# Replacements in a nanobody against a PqqD family chaperone

The target is a PqqD family peptide modification chaperone from Bacteroidales.

Target sequence: MKRTKEFIKRNIAGEIVLVPSGQTAREFNGMVTLTETGEFIWEHIEEAESFNHLVLLILEEYEVDKDTASQDAAGFIMQLLQAGMIRPTGINW

Starting nanobody, numbered sequentially along the chain: EVQLVESGGGLVQPGGSLTLSCAASGSSIRFPILAWYRQAPGKKRELVAGITNEGDTLYMDSVKGRFTISRDNAKNSVYLQMNSLRAEDTAVYYCAAQRHANGRWTLYWGQGTLVTVSS

Predicted complex (target, then binder):
């Protein structure tokens, strides 16, 4: 996956938020509030070679079972895809 | 009221193929996110494949290259072409749809269709 929109990460009142920047600020309404896992996914999405690789990175960072990590990651990835915030790079995922 | 109806499940030999179909009824509104999940005995439900309005796809690594998700927005339908089936693909397969309304995502499930891969 590749990020396709520019955001800057901010901590606002204890919450991690993606604020649209550059060209994104002209076309994207609002901000994206991230959970801790959502922040991790956002920052590692381009380094992950596959969905399973992303899940392994989550399991290395957090004490969570594989099924929970997979379900949470899948839900968030689909929402990022739908929002146009990421795009598949082809063969990788 | 939104209802998701799966079809196409059945018994198939290893190496075989099936096509799963899911149609949304009772709604004229297209869903931004359509997906297939599966649940094998003793396991939690897991994503198999997902597809967006614009045709972007997500696949589990274990099915990539063997399964293909597609959608027909005119029919409010999503399909899963399953090729080169293996015993570990045996599960109940669920159609899922997500829609954003009133500031939140709502998730809808079908009833499930059983796929058994066995000699």
């Amino acid at each position: 996956m590749k990020r396709t929109k520019e955001f800057i990460k901010r901590n606002i009142a204890g919450e991690i938020v993606l604020v649209p920047s550059g060209q994104t600020a002209r076309e994207f309404n609002g901000m994206v509030t991230l959970t801790e896992t959502g922040e991790f996914i956002w920052e590692h999405i381009e380094e992950a070679e596959s969905f399973n690789h992303l899940v392994l990175l989550i399991l290395e960072e957090y004490e969570v079972d594989k099924d929970t990590a997979s379900q949470d990651a899948a839900g968030f990835i689909m929402q990022l895809l739908q929002a146009g915030m990421i795009r598949p790079t082809g063969i990788n995922w | 009221e939104v209802q998701l109806v799966e079809s196409g499940g059945g018994l198939v030999q290893p190496g075989g193929s099936l096509t799963l179909s899911c149609a949304a009824s009772g709604s004229s509104i297209r869903f931004p996110i359509l997906a297939w999940y599966r649940q094998a005995p003793g396991k939690k439900r897991e994503l198999v494949a997902g597809i967006t309005n614009e045709g972007d796809t997500l696949y589990m690594d274990s099915v990539k290259g063997r399964f293909t998700i597609s959608r027909d927005n005119a029919k409010n339908s999503v399909y899963l072409q399953m090729n080169s089936l293996r015993a570990e693909d045996t599960a109940v397969y669920y159609c899922a749809a997500q829609r954003h309304a009133n500031g939140r995502w709502t998730l809808y499930w079908g009833q499930g269709t059983l796929v058994t891969v066995s000699s």

Every structure and outcome here is a computed prediction, with no laboratory measurement behind it.

## Trial 1: Pro32Lys

The binder's Pro32, in CDR1, rests against target Gln82. What happens with a long, positive lysine here?

Result: Computed binding goes down sharply, and no reliable pose emerges. Lysine's charge or length may be at fault. The starting nanobody remains the working design.

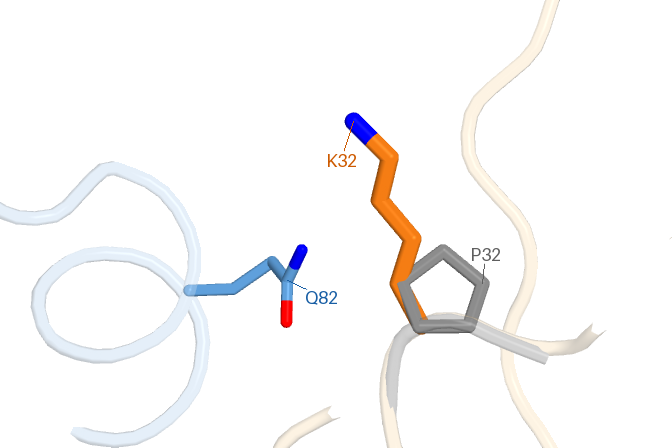
Pro32Lys overlaid on the earlier pose near target Gln82, with the old side chain gray, the new orange and target residues blue. Throughout, dashed lines are the polar contacts of just the one model drawn; the discussion ignores those that don't recur across predictions.

## Trial 2: Ile33Glu

Ile33 of CDR1 packs against Met78, Gln79 and Gln82 on a target helix. Does glutamate suit this spot?

Result: The replacement is predicted to be severely damaging. The binder cannot be placed confidently, probably because a charge substitutes poorly for hydrocarbon against methionine.

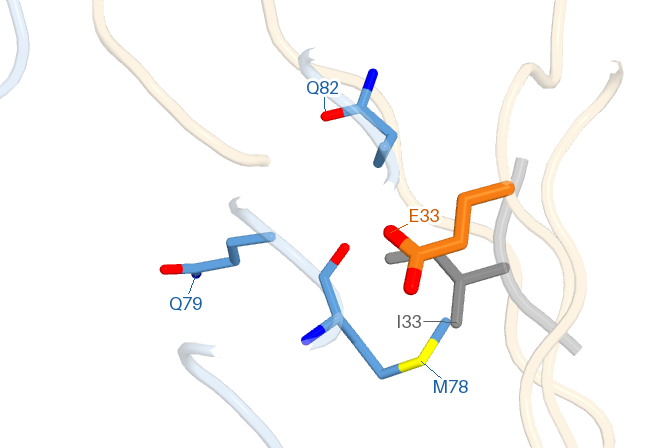
Ile33Glu beside target Met78, Gln79 and Gln82.

## Trial 3: Pro32Tyr, Thr57Ile and Gln98His

Binder Pro32 meets target Gln82, Thr57 (CDR2) grazes target Met1, Leu81 and Pro88, and Gln98 (CDR3) brushes target Gln79. How do two aromatic rings and an isoleucine fare?

Result: The modelled interface deteriorates. Without a dependable pose, contacts cannot reveal which replacement is responsible.

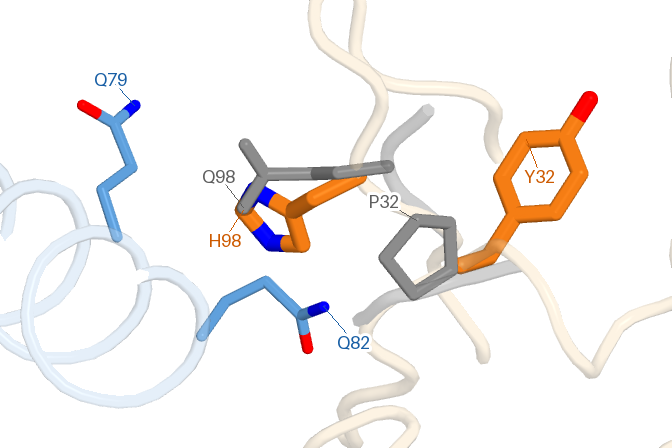
Gln98His and Pro32Tyr overlaid on the earlier pose, with target Gln79 and Gln82.

## Trial 4: Thr52Tyr, Asn53Gln and Trp105Lys

In CDR2, Thr52 lies against target Leu81 and Gln82, and Asn53's backbone hydrogen-bonds to that glutamine. Trp105 (CDR3) leans on target Gln79. What comes of enlarging the first two and making the third positive?

Result: The set is predicted to diminish binding greatly, leaving no credible pose. Crowding at binder position 52 is one possible cause.

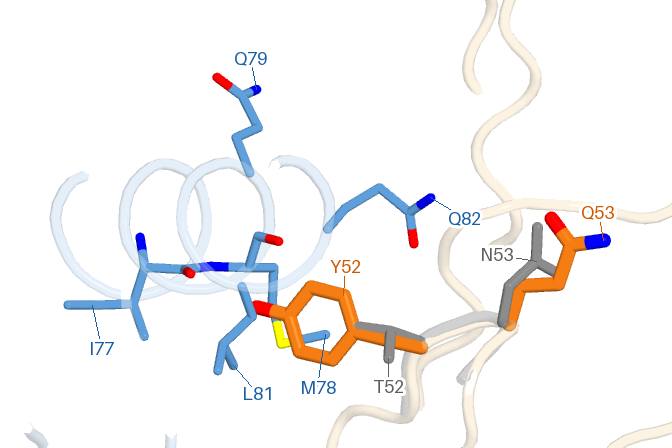
Thr52Tyr and Asn53Gln overlaid on the earlier pose, near target Met78, Leu81 and Gln82.

## Trial 5: Asp56Lys

Asp56 of CDR2 touches Pro88 in a target loop. What does reversing its charge do?

Result: Computed binding goes down steeply, and the binder's placement becomes uncertain. Nearby target Arg87 may repel the lysine.

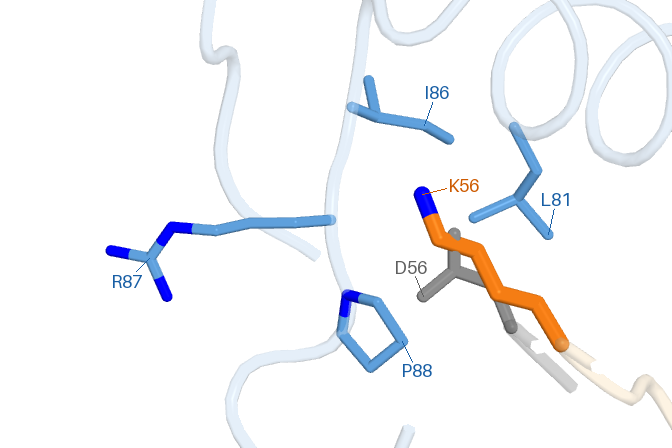
Asp56Lys with target Leu81, Ile86, Arg87 and Pro88.

## Trial 6: Pro32Asp

Binder Pro32 presents a rigid ring to target Gln82. How does a short, negative aspartate compare?

Result: The replacement is predicted to be beneficial and enters the working design. Asp32 still packs against the glutamine, whose polar amide may prefer a compact carboxylate, although no new hydrogen bond appears.

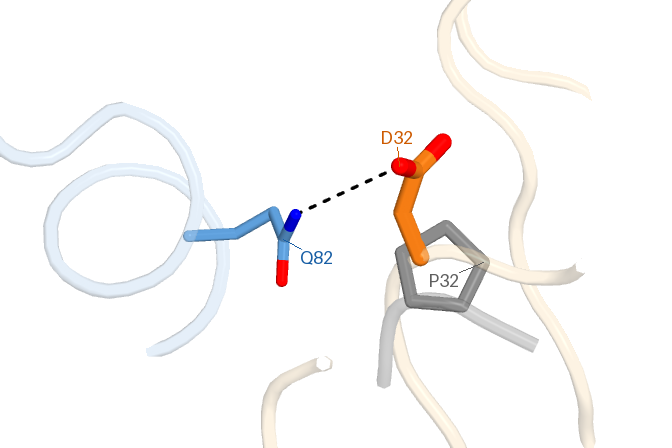
Pro32Asp beside target Gln82.

## Trial 7: Asp32Leu

Binder Asp32 now sits against target Gln82. What if it becomes leucine, similarly branched but nonpolar?

Result: The modelled interface deteriorates, so aspartate stays. Leu32 only skims the glutamine, suggesting that hydrophobic bulk fits this polar spot less well.

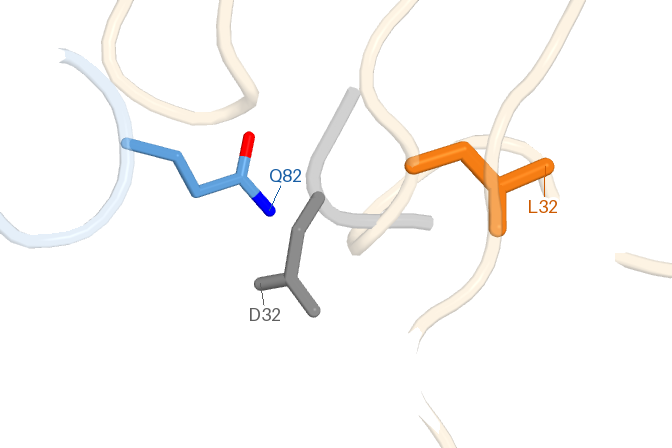
Asp32Leu beside target Gln82.

## Trial 8: Asp32Glu, Gly50Asp and Asn53Ser

Binder Asp32 and Asn53 both contact target Gln82, while Gly50 (CDR2) just reaches target Met78. How do a longer acid, an added acid and a serine work together?

Result: They are predicted to be strongly deleterious, with no trustworthy pose. Asp50 may force a charge against the methionine, but its effect is not isolated.

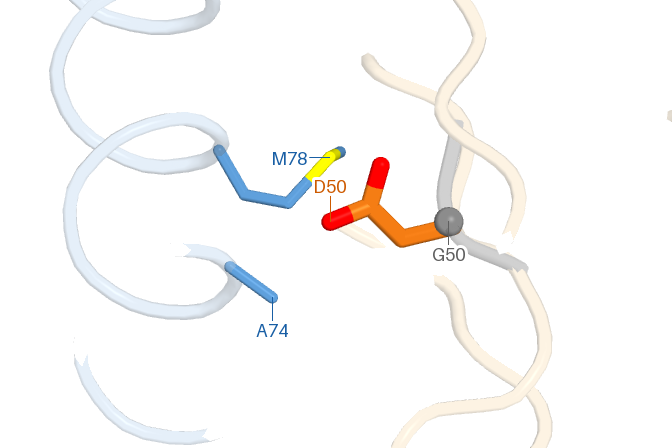
Gly50Asp overlaid on the earlier pose, with target Ala74 and Met78.

## Trial 9: Asp32Asn

Asparagine resembles binder Asp32, which packs against target Gln82, but is uncharged. Does the difference matter?

Result: Computed binding goes down. Asn32 keeps the contact, and binder Lys64 gains packing against target Ile91, so contacts do not explain the decline. The negative charge itself probably helps.

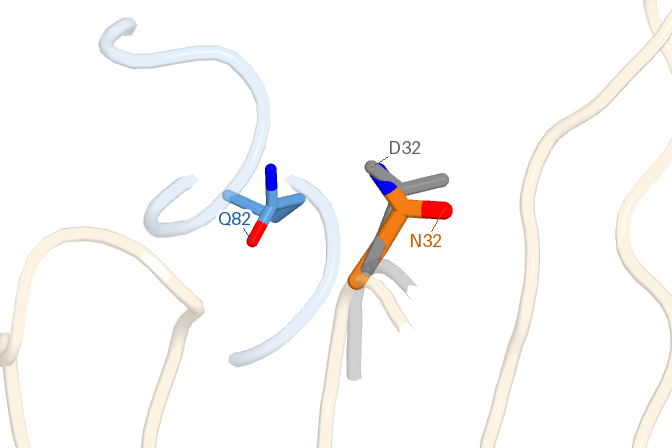
Asp32Asn beside target Gln82.

## Trial 10: Asn53Ser

Binder Asn53 hydrogen-bonds to target Gln82 through its backbone. What does a smaller, hydroxyl-bearing side chain do by itself?

Result: Serine is predicted to boost binding and joins the working design. It keeps the backbone bond and adds a side-chain hydrogen bond to the same glutamine, the likely source of the gain. Its companions in trial 8 apparently masked a useful replacement.

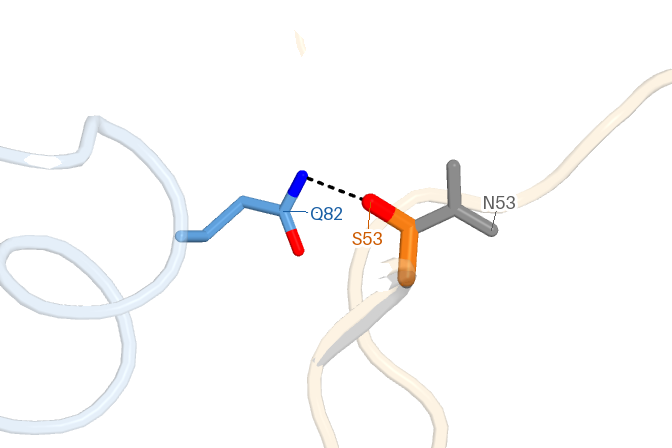
Asn53Ser beside target Gln82.

## Trial 11: Asp32Lys, Thr52Tyr and Glu54Ile

Binder Asp32 meets target Gln82, binder Thr52 meets target Leu81 and Gln82, and Glu54 (CDR2) grazes target Arg87. What follows from removing both acids and adding a ring?

Result: The modelled interface deteriorates drastically, and no convincing pose remains. Lys32, already predicted to be damaging alone, is a suspect, though the others may contribute.

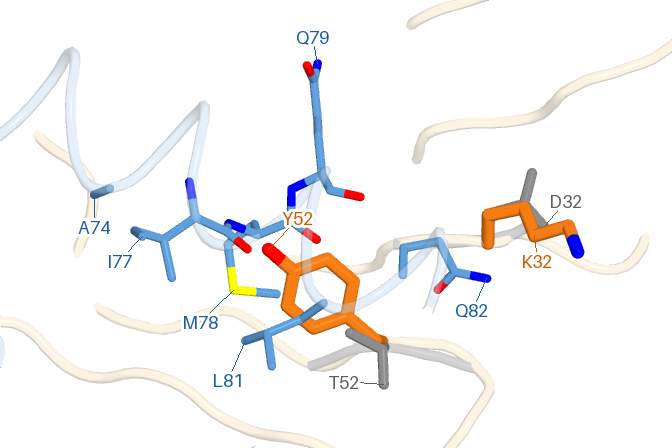
Thr52Tyr and Asp32Lys overlaid on the earlier pose, near target Met78, Leu81 and Gln82.

## Trial 12: Glu54Arg

Binder Glu54 makes only glancing contact with target Arg87. How does a long, positive arginine behave in its place?

Result: The replacement is predicted to be neutral and is not kept. Arg54 hydrogen-bonds to the backbone of target Leu81 and Gln82, but binder Asp56 loses a salt bridge with target Arg87. Gain and loss may cancel.

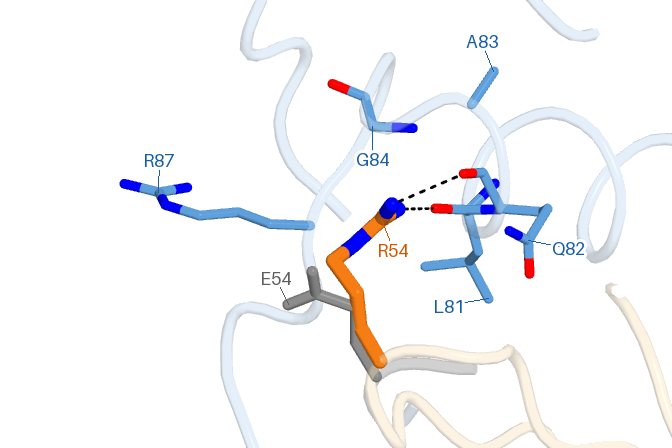
Glu54Arg with target Leu81, Gln82, Ala83, Gly84 and Arg87.

## Trial 13: Thr52Leu

Binder Thr52 nestles against target Leu81 and Gln82. Does a larger, more hydrophobic residue suit this patch?

Result: Computed binding goes down by a wide margin. Leu52 keeps those partners and, like binder Leu47, gains target Met78. However, binder Asp56, Leu58 and Asp61 lose their respective interactions with target Arg87, Ile77 and Asn52. The extra bulk seems to shift the binder, disturbing contacts farther away.

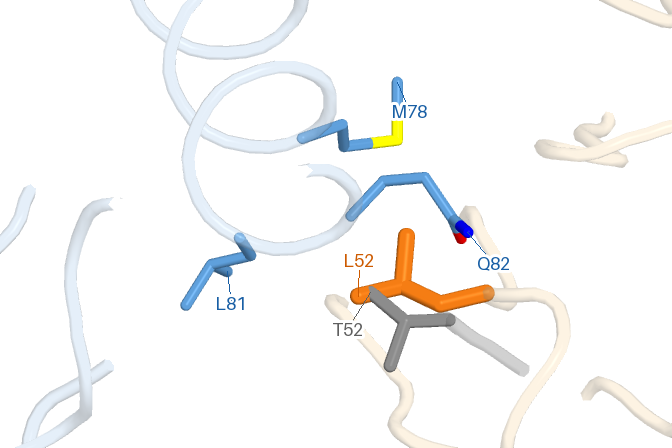
Thr52Leu with target Met78, Leu81 and Gln82.

## Trial 14: Asn102Gly

Asn102 of CDR3 has no lasting contact with the target. Does a flexible glycine make a difference?

Result: Glycine is predicted to be tolerated, without enough change to be adopted. It likewise finds no steady partner, which may explain the even outcome, although binder Asp56 loses its salt bridge to target Arg87.

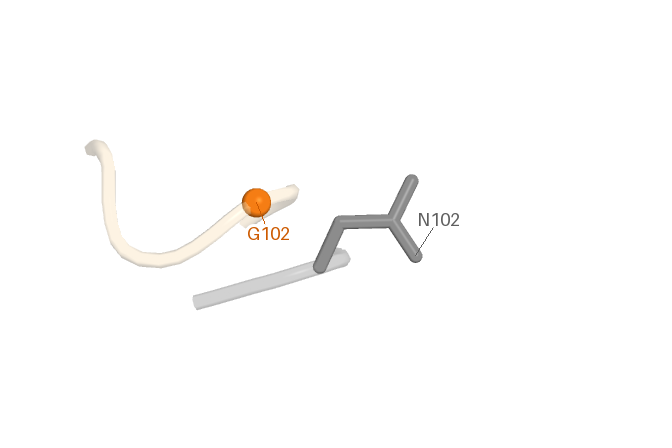
Asn102Gly, with no target residue close enough to draw.

## Trial 15: Phe31Asn

Phe31 of CDR1 does not consistently touch the target. What does trading its ring for a small amide bring?

Result: Computed binding stays about level, and phenylalanine remains. Asn31's backbone hydrogen-bonds to target Gln82 while binder Asp32 stops packing there, apparently an even exchange.

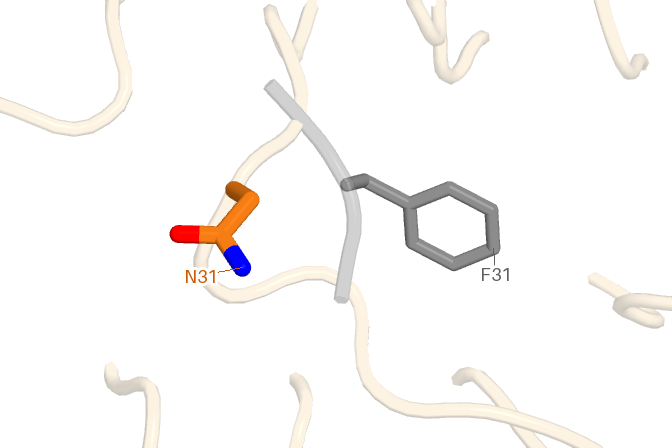
Phe31Asn, with the old binder overlaid on the new pose and no target residue drawn.

## Trial 16: Asp32Ser, Ile51Leu and Trp105Tyr

Binder Asp32 touches target Gln82, Ile51 (CDR2) brushes target Met78, and binder Trp105 now covers target Gln79 and Gln82. How do these fairly conservative replacements add up?

Result: Together they are predicted to diminish binding. Ser32 and Tyr105 lack steady contacts, while Leu51 still brushes the methionine. Binder Ile33 loses target Gln79, and the salt bridge to target Arg87 disappears. A looser hold on the helix is plausible, but blame cannot be divided.

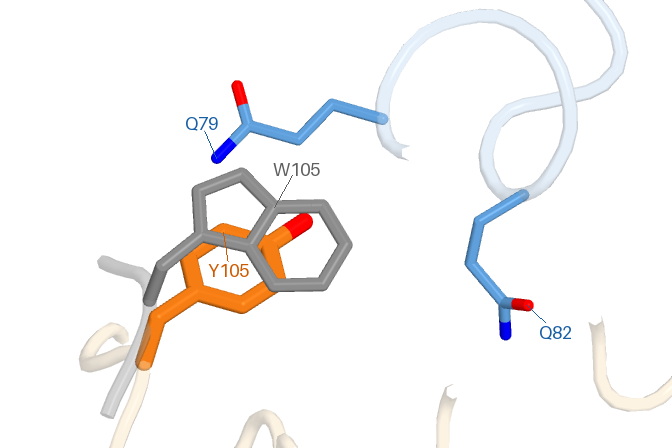
Trp105Tyr with target Gln79 and Gln82.

## Trial 17: Ile51Tyr, Thr52Ile and Leu58Trp

Within CDR2, Ile51 skims target Met78, Thr52 meets target Leu81 and Gln82, and Leu58 packs against target Ile77, Met78 and Trp93. What does enlarging all three do?

Result: The combination is predicted to be highly damaging. No reliable pose is found, perhaps because this surface has little spare room.

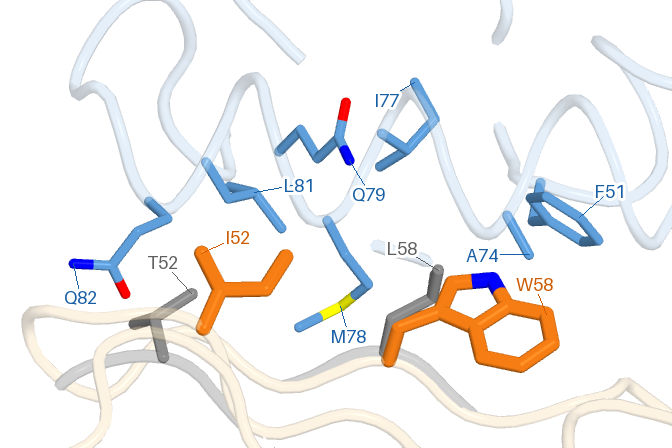
Leu58Trp and Thr52Ile overlaid on the earlier pose, near target Phe51, Ile77, Met78 and Leu81.

## Trial 18: Arg30Ser, Glu54Arg and Trp105Tyr

Arg30 (CDR1) has no steady target partner, binder Glu54 grazes target Arg87, and binder Trp105 lies against target Gln79 and Gln82. What happens when one arginine goes, another arrives and the ring shrinks?

Result: The modelled interface improves, and all three enter the working design. Ser30 remains unengaged, Arg54 hydrogen-bonds to the backbone of target Leu81 and Gln82, and Tyr105 lightly touches target Gln79. Binder Asp56 again loses its salt bridge. Since Glu54Arg alone is predicted to be neutral, the gain seems to need at least one companion, though the contacts do not show why.

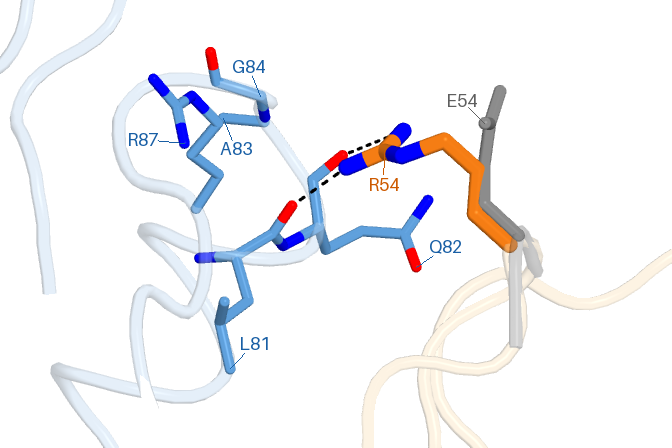
Glu54Arg among target Leu81, Gln82, Ala83, Gly84 and Arg87.

## The final design and what the target favors

The best design overall carries Arg30Ser, Pro32Asp, Asn53Ser, Glu54Arg and Trp105Tyr. Its computed binding is far above the starting nanobody's, and its interface is predicted with moderate confidence.

Final sequence: EVQLVESGGGLVQPGGSLTLSCAASGSSISFDILAWYRQAPGKKRELVAGITSRGDTLYMDSVKGRFTISRDNAKNSVYLQMNSLRAEDTAVYYCAAQRHANGRYTLYWGQGTLVTVSS

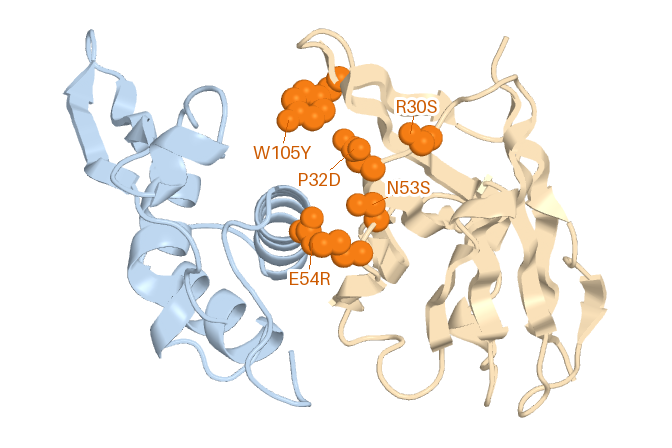
The final complex, with the target pale blue, the binder pale orange and side chains that differ from the start as orange spheres.

The predictions favor compact polar residues around target Gln82: a negative aspartate at binder position 32 and a hydrogen-bonding serine at 53. Binder Arg54 reaches the nearby target backbone, but shows a benefit only in the combination with Ser30 and Tyr105.

Hydrophobic packing carries much of the remaining modelled interface. Binder Ile33 covers target Met78, binder Leu58 meets target Phe51, Ala74, Ile77 and Met78, and framework Met60 joins it at target Phe51 and Ala74. The binder's small Thr52 and Asp56 fit against target Leu81. Hydrogen bonds link binder Leu47, Lys64 and Gln98 to target Gln71, Asn92 and Gln79, respectively.

The predictions argue against lysine at binder positions 32 and 56, glutamate at 33 and extra bulk at 52. An acid at 50 and large rings at 51 or 58 are suspect only from combinations. Above all, they favor replacements that add a local interaction while leaving the surrounding packing intact.